The target is a DF family (seleno)protein from an unclassified Streptomyces.

Target sequence: MNVEVLVIPDCPHSEPAAARVRQVLTELGLDDVEVSTRVITDQVQAERTGFTGSPTLLIDGHDPFTEPGRQAGLACRVYRTPDGFSGLPSPGQLRQALTSEPSQTRGDTRTGRVHEGKHGP

Starting minibinder: SSEEEEKRRLIERIRKIKKKVKKLKEKLKQDPDGNKEIISLLDVILEQLEGMEENPKNPKTVKKRMKNIFKNGIQKVEEDGDEFKEILEELMKD

Modelled complex:
């Protein structure tokens, strides 16, 4: 699992986003998951990465909080959480996203049957 | 320089908007349970404004981000708020 945090330089939630993700990963016992931060500086980068505002979380290249009709852009993002609006997803929302990606609609995929021969190592 | 002057004007504009947002928040606290979502949105807006005030690197970029915060926030709240509109107009004011 690979986690990227996409940010803009002036968003006050940029640094706290990475910290919250790492905290949740530690709580889940996923300390070996790499978390990287990437700064998005122009519209072309935003469109390439699916960045719809700072911060955007990509889990294996997928935004678990994406909404239909949102457009790529250099803006600060607002998340709806159980406690109201926030500049970050809640720890519970992150926990749910980090444990359910990339689930099938039926959940037939079992983790114990994945083949390890995907280009090694 | 002219960039220093533009930056100073932006900081003053941010401070004026922060005052308006804080005043609106105080009014809404009269019914904190009924206004919970709007209050939380105003807190997010204040955090963004405070960050821009402390590190206003590019005035054009900061102005765009402020407008997008209010636009995106209003779209998520189904409320008829003239004060939200007034705050947005202040952000677009040159």
């Amino acid at each position: 699992m690979n986690v990227e945090v996409l940010v803009i330089p002036d968003c006050p939630h940029s640094e706290p986003a990475a910290a919250r993700v790492r905290q949740v990963l530690t709580e889940l016992g996923l300390d070996d998951v790499e978390v990287s931060t990437r700064v998005i500086t122009d519209q072309v980068q935003a469109e390439r990465t699916g960045f719809t505002g700072s911060p955007t979380l990509l889990i294996d290249g997928h935004d678990p909080f994406t909404e239909p009709g949102r457009q790529a852009g250099l803006a600060c993002r607002v998340y709806r959480t159980p406690d109201g609006f926030s500049g970050l997803p809640s720890p519970g929302q992150l926990r749910q996203a980090l444990t359910s990606e990339p689930s099938q609609t039926r959940g037939d995929t079992r983790t114990g049957r994945v083949h390890e021969g995907k280009h090694g190592p | 320089s002219s960039e220093e002057e533009e930056k100073r004007r932006l900081i003053e504009r941010i401070r004026k908007i922060k005052k308006k947002v804080k005043k609106l928040k105080e009014k809404l606290k009269q019914d904190p349970d009924g206004n919970k979502e709007i209050i939380s949105l105003l807190d997010v807006i204040l955090e963004q404004l405070e960050g821009m005030e402390e590190n206003p690197k590019n005035p054009k970029t900061v102005k765009k981000r402020m407008k997008n915060i209010f636009k995106n926030g209003i779209q998520k709240v189904e409320e008829d708020g003239d004060e939200f509109k007034e705050i947005l107009e202040e952000l677009m004011k040159d």

Every structure and binding outcome here is computed, and none has been measured.

The first candidate is Q30K/K76L. Binder Gln30 has no steady target contact, while Lys76, on helix 3, forms a salt bridge with target Glu67, lies near Arg70 and touches Val78, Arg80 and Phe85. Predicted binding is stronger, and this becomes the parent. Leu76 keeps only the packing against Val78 and Phe85. Leucine probably suits that nonpolar patch and avoids repelling Arg70, though neither mutation is tested alone.

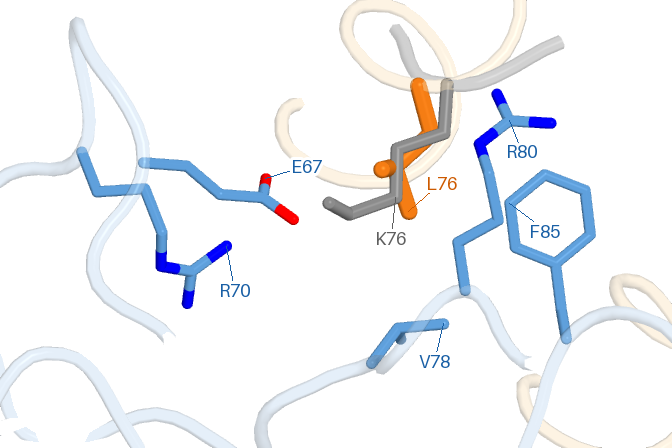
K76L, with the old side chain gray, the new one orange, and target Glu67, Arg70, Val78, Arg80 and Phe85 blue. Only one of the repeated predictions is pictured each time, with dashes for its possible hydrogen bonds; some don't hold up in repeat predictions, and the text doesn't count them.

S40R replaces a helix 2 serine that rests against target Gly84 and Phe85 and hydrogen-bonds to the Phe85 backbone. It is predicted to be very harmful and is dropped. The binder can no longer be placed reliably, perhaps because arginine has no room so near the target's main chain.

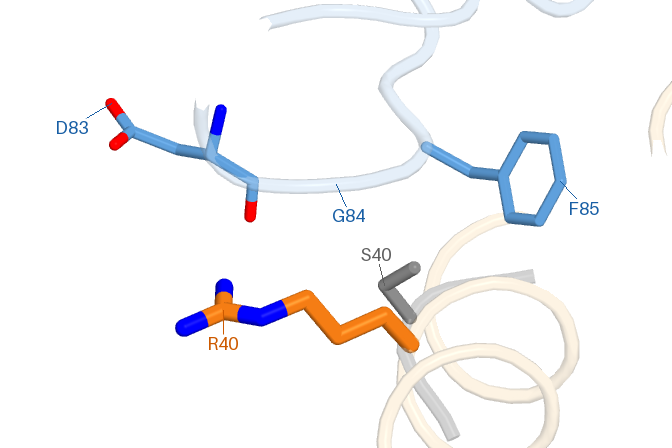
S40R beside target Asp83, Gly84 and Phe85.

Further along helix 2, Q48K changes a glutamine that touches target Cys76. The mutation is expected to hurt, so the parent stays. Lys48 keeps that contact and adds hydrogen bonds to target His13 and the backbones of Ser54 and Arg77. These may not repay the cost of taking a charge out of water.

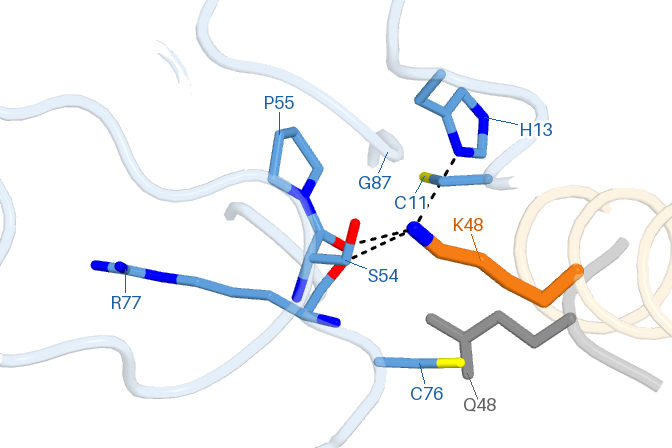
Q48K among target His13, Ser54, Cys76 and Arg77.

E37V/L41V alters two helix 2 residues that lean on target Phe85, with Glu37 also pairing with target Arg80. Predicted binding is far weaker, and the candidate is discarded. No dependable bound arrangement emerges. Shorter, beta-branched side chains could both uncover Phe85 and destabilize the helix.

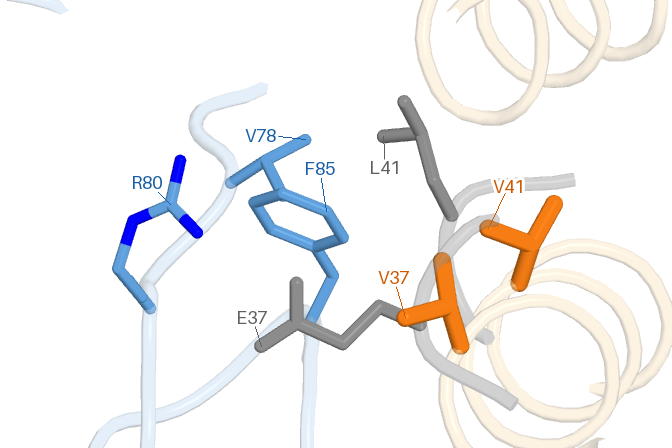
E37V/L41V with target Val78, Arg80 and Phe85.

E37L/L41E instead swaps the same two residues, exchanging the acid and the leucine beside target Phe85. This is expected to hurt badly and is not kept. Again the binder's placement is uncertain. A plausible cause is the charge at position 41, where leucine met an aromatic ring.

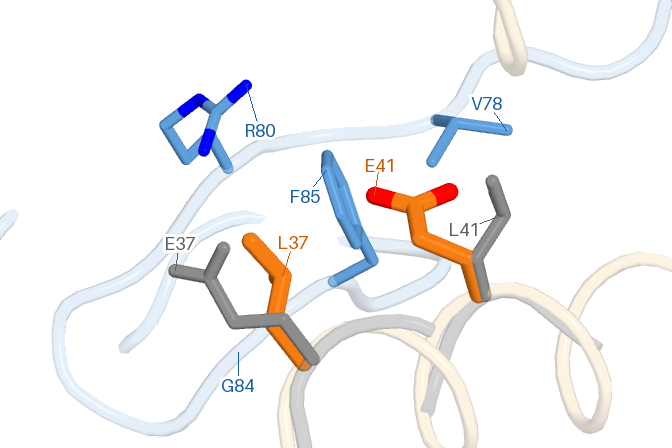
E37L/L41E laid onto the parent's pose, near target Val78, Arg80 and Phe85.

G51F puts a ring on a helix 2 glycine that only grazes target Asp10. It is predicted to be helpful and joins the parent. Phe51 lies against target Asp10, Cys11 and Pro12, and binder Gln48 now reaches Pro12 too. The ring likely fills space that glycine left empty, and removing glycine may also steady the helix.

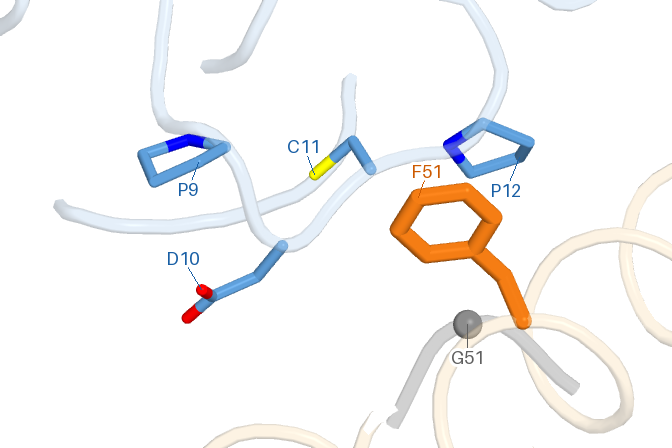
G51F next to target Pro9, Asp10, Cys11 and Pro12.

With L41P, the binder leucine on target Phe85 changes alone. Predicted binding is much weaker, so leucine stays. There is no trustworthy complex to inspect, but proline lacks the amide hydrogen a helix needs and probably distorts helix 2.

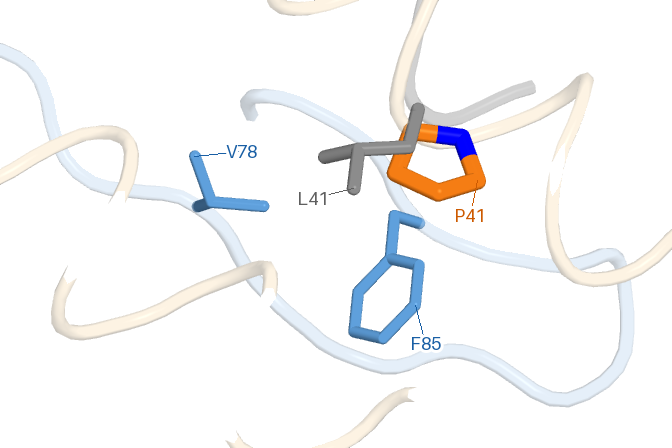
L41P with target Val78 and Phe85.

In S40N/Q48M, binder Ser40 starts out touching target Gly84 and bonding to the Phe85 backbone, while Gln48 meets target Pro12 and Cys76. The pair is predicted to be harmful and is left behind. Asn40 preserves the backbone bond and Met48 extends to target Val78, but binder Glu47 loses its hydrogen bond to target His13. The added packing may come at the expense of fit nearby, and either mutation could be responsible.

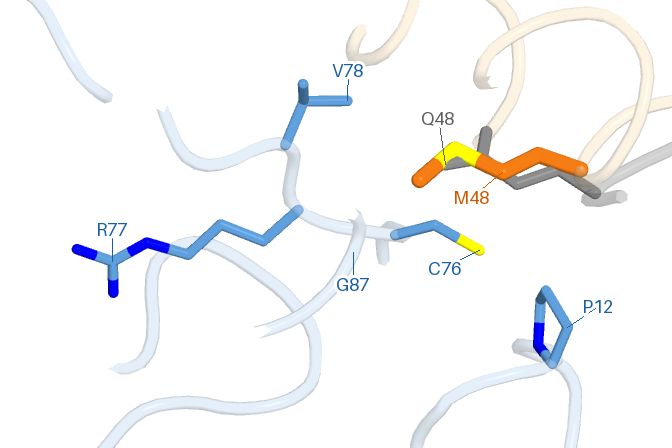
Q48M near target Pro12, Cys76 and Val78.

Q48V/N72T changes that same glutamine along with a helix 3 asparagine that hydrogen-bonds to the backbone of target Cys76. Together they are expected to help, and both carry forward. Val48 still meets target Pro12 and Cys76, Thr72 settles against target Val78, and binder Glu37 and Arg65 gain contacts with target Phe85 and Ile8, respectively. Compact, less polar side chains seem to suit this patch, although the credit cannot be divided.

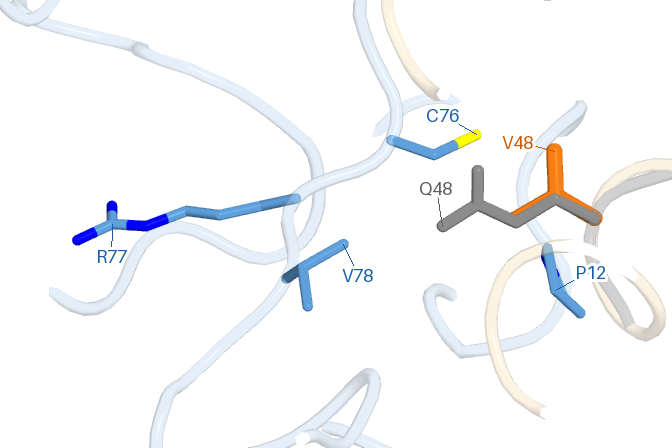
Q48V with target Pro12, Cys76, Arg77 and Val78.

E37D shortens binder Glu37, whose contact in the current parent is target Phe85. The change is predicted to be harmless but no real gain, so the parent stands. Asp37 also touches Phe85, suggesting that the acid's length matters little.

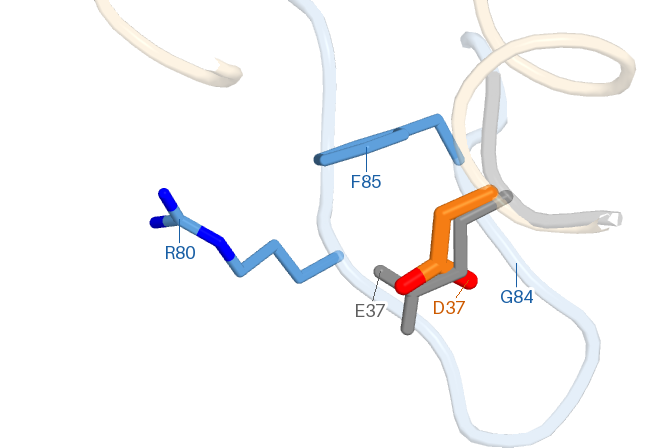
E37D beside target Arg80, Gly84 and Phe85.

E37I replaces that glutamate on target Phe85 with a branched hydrocarbon. Predicted binding is stronger, making this the new parent. Ile37 stays on Phe85, presumably a better match for the ring than an acid. On helix 3, binder Gln75 gains a hydrogen bond to the backbone of target Gly69, and binder Glu79 pairs with target Arg70 while nearing the like-charged Glu67.

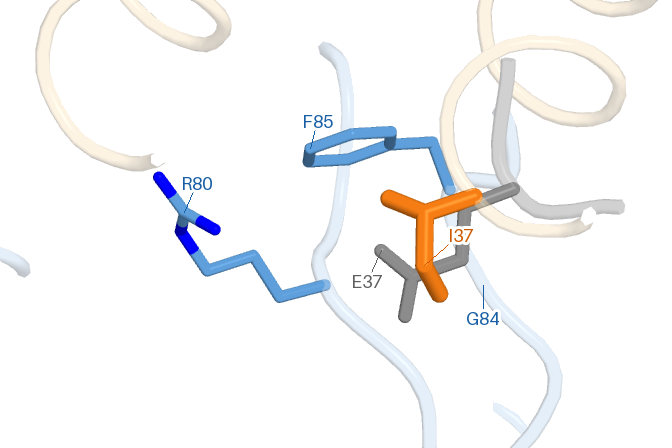
E37I beside target Arg80, Gly84 and Phe85.

K36S/N68F changes a helix 2 lysine resting on target Asp83 and a helix 3 asparagine that touches target Ala75 and bonds to the Leu74 backbone. The candidate is predicted to be very harmful and is rejected. Ser36 has no steady contact, and Phe68 meets target Gly53 and Ala75 without the hydrogen bond. The binder shifts, and its Glu79 loses salt bridges to target Arg70 and Arg80. The bulky ring may force that movement, though losing Lys36 could contribute.

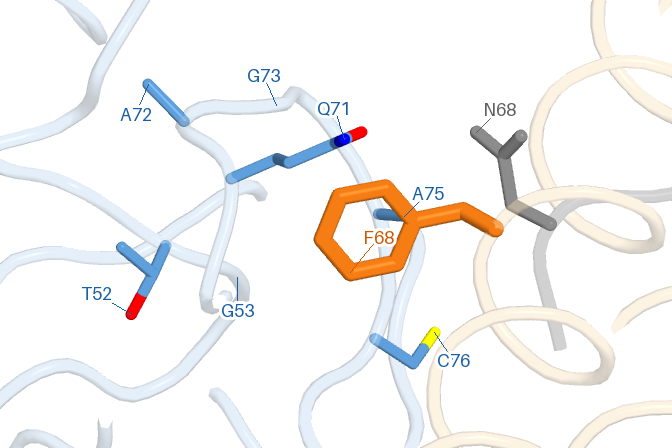
N68F among target Gly53, Gly73, Ala75 and Cys76.

N68M changes only the asparagine at target Leu74 and Ala75. Predicted binding is about the same, and the parent keeps Asn68. Met68 holds on to Ala75 but gives up the backbone bond, so that bond appears dispensable.

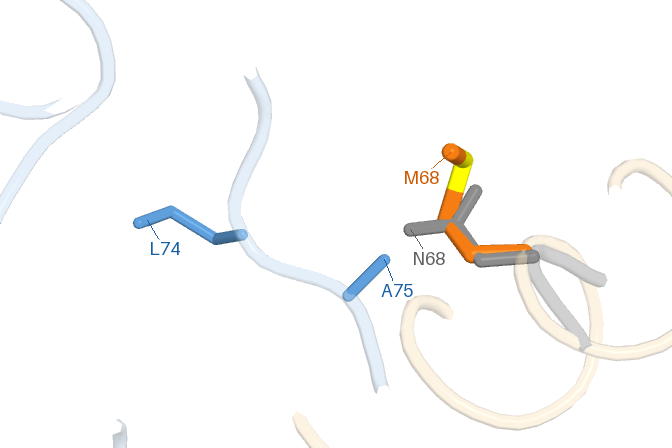
N68M with target Leu74 and Ala75.

R65Q/L88M pairs mutations on helices 3 and 4. Binder Arg65 lies along target Ile8, Asp10 and Leu74, with a salt bridge to Asp10 and a hydrogen bond to the Leu74 backbone, whereas Leu88 has no lasting target contact. Predicted binding is far weaker, and neither is kept. Gln65 touches target Ala75 and Cys76 instead, Met88 stays out of contact, and binder Lys57, Asn68 and Gln75 lose interactions. Losing arginine's reach and charge is the likelier cause, though it is not isolated.

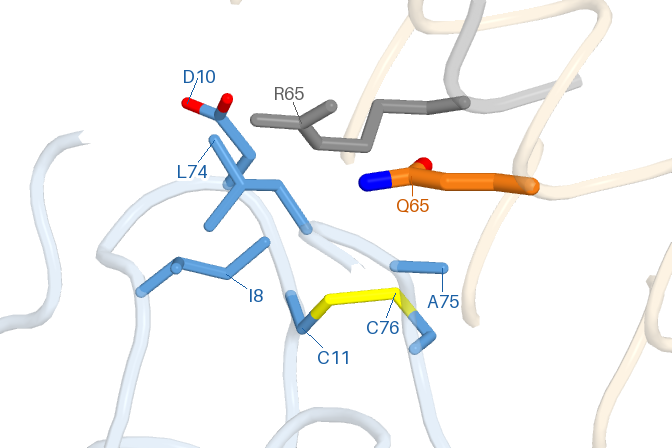
R65Q near target Ile8, Asp10, Leu74, Ala75 and Cys76.

L41N/V44T makes two helix 2 residues polar. Both sit on target Phe85, and Val44 also touches target Ser86. The pair is expected to hurt severely and is set aside. The prediction settles on no reliable binding mode, plausibly because the nonpolar surface facing Phe85 is eroded.

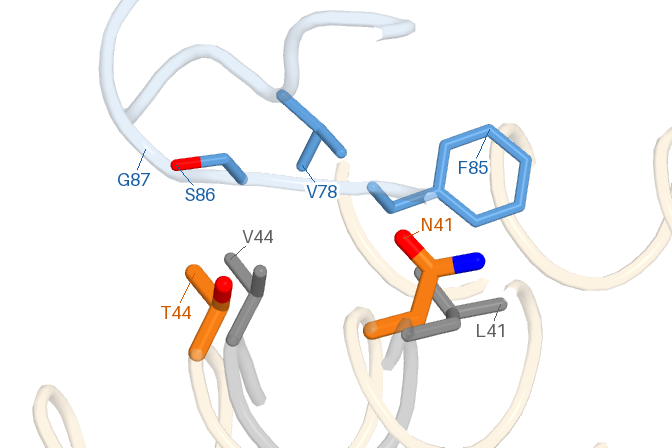
L41N/V44T laid onto the parent's pose, with target Val78, Phe85 and Ser86.

T61N/E79W changes two helix 3 residues: Thr61 just brushes target Asp10, and Glu79 forms salt bridges with target Arg70 and Arg80 while lying near Glu67. The candidate is predicted to be very harmful, leaving the parent in place. Neither new residue makes a steady contact, and binder Arg65 and Gln75 lose their hydrogen bonds to the target backbone. The lost salt bridges may have helped position helix 3, but a role for T61N cannot be excluded.

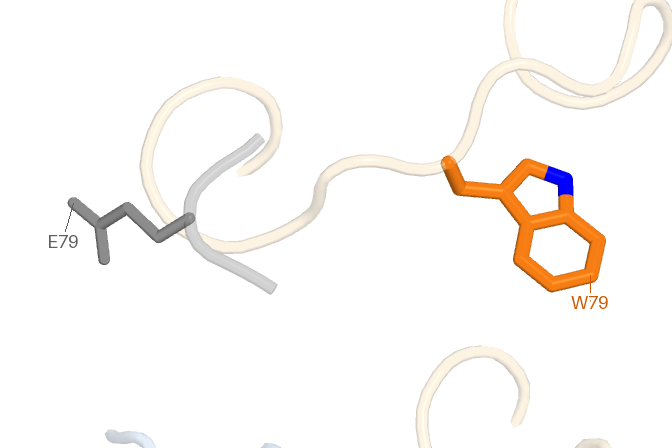
E79W, with the parent laid onto the candidate's pose and no target residue near enough to draw.

The best design overall is Q30K/E37I/Q48V/G51F/N72T/K76L, with a confidently modelled interface and far stronger predicted binding than the start.

Final sequence: SSEEEEKRRLIERIRKIKKKVKKLKEKLKKDPDGNKIIISLLDVILEVLEFMEENPKNPKTVKKRMKNIFKTGIQLVEEDGDEFKEILEELMKD

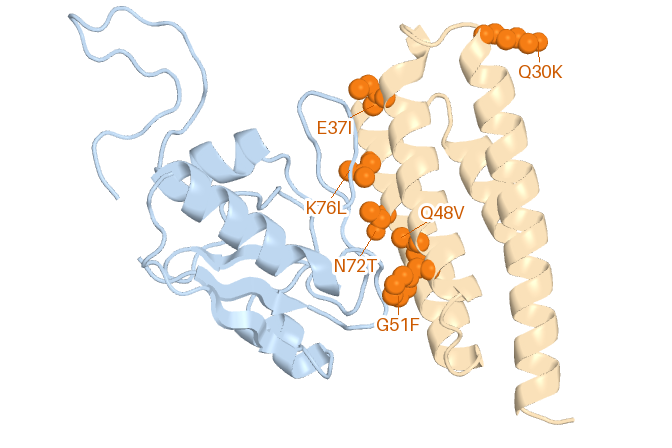
The final complex, with the target pale blue, the binder pale orange and side chains that differ from the start as orange spheres.

The predictions favor a binder whose helices 2 and 3 lay nonpolar side chains against the target's loops. Binder Ile37, Leu41, Val44 and Leu76 surround target Phe85, with a small Ser40 bonding to its backbone. Compact Val48 and Thr72 meet target Pro12, Cys76 and Val78, and aromatic Phe51 covers target Asp10 through Pro12. Around this core, the predictions favor complementary charges: binder Arg65 at target Asp10, and binder Glu79 at target Arg70 and Arg80.

They disfavor arginine at binder position 40, proline at 41 and lysine at 48. Paired mutations also suggest avoiding shorter or polar residues at 41, a bulky ring at 68, and loss of the charges at 65 and 79. Extra contacts alone do not ensure stronger predicted binding, so match each side chain's size and polarity to the patch it faces.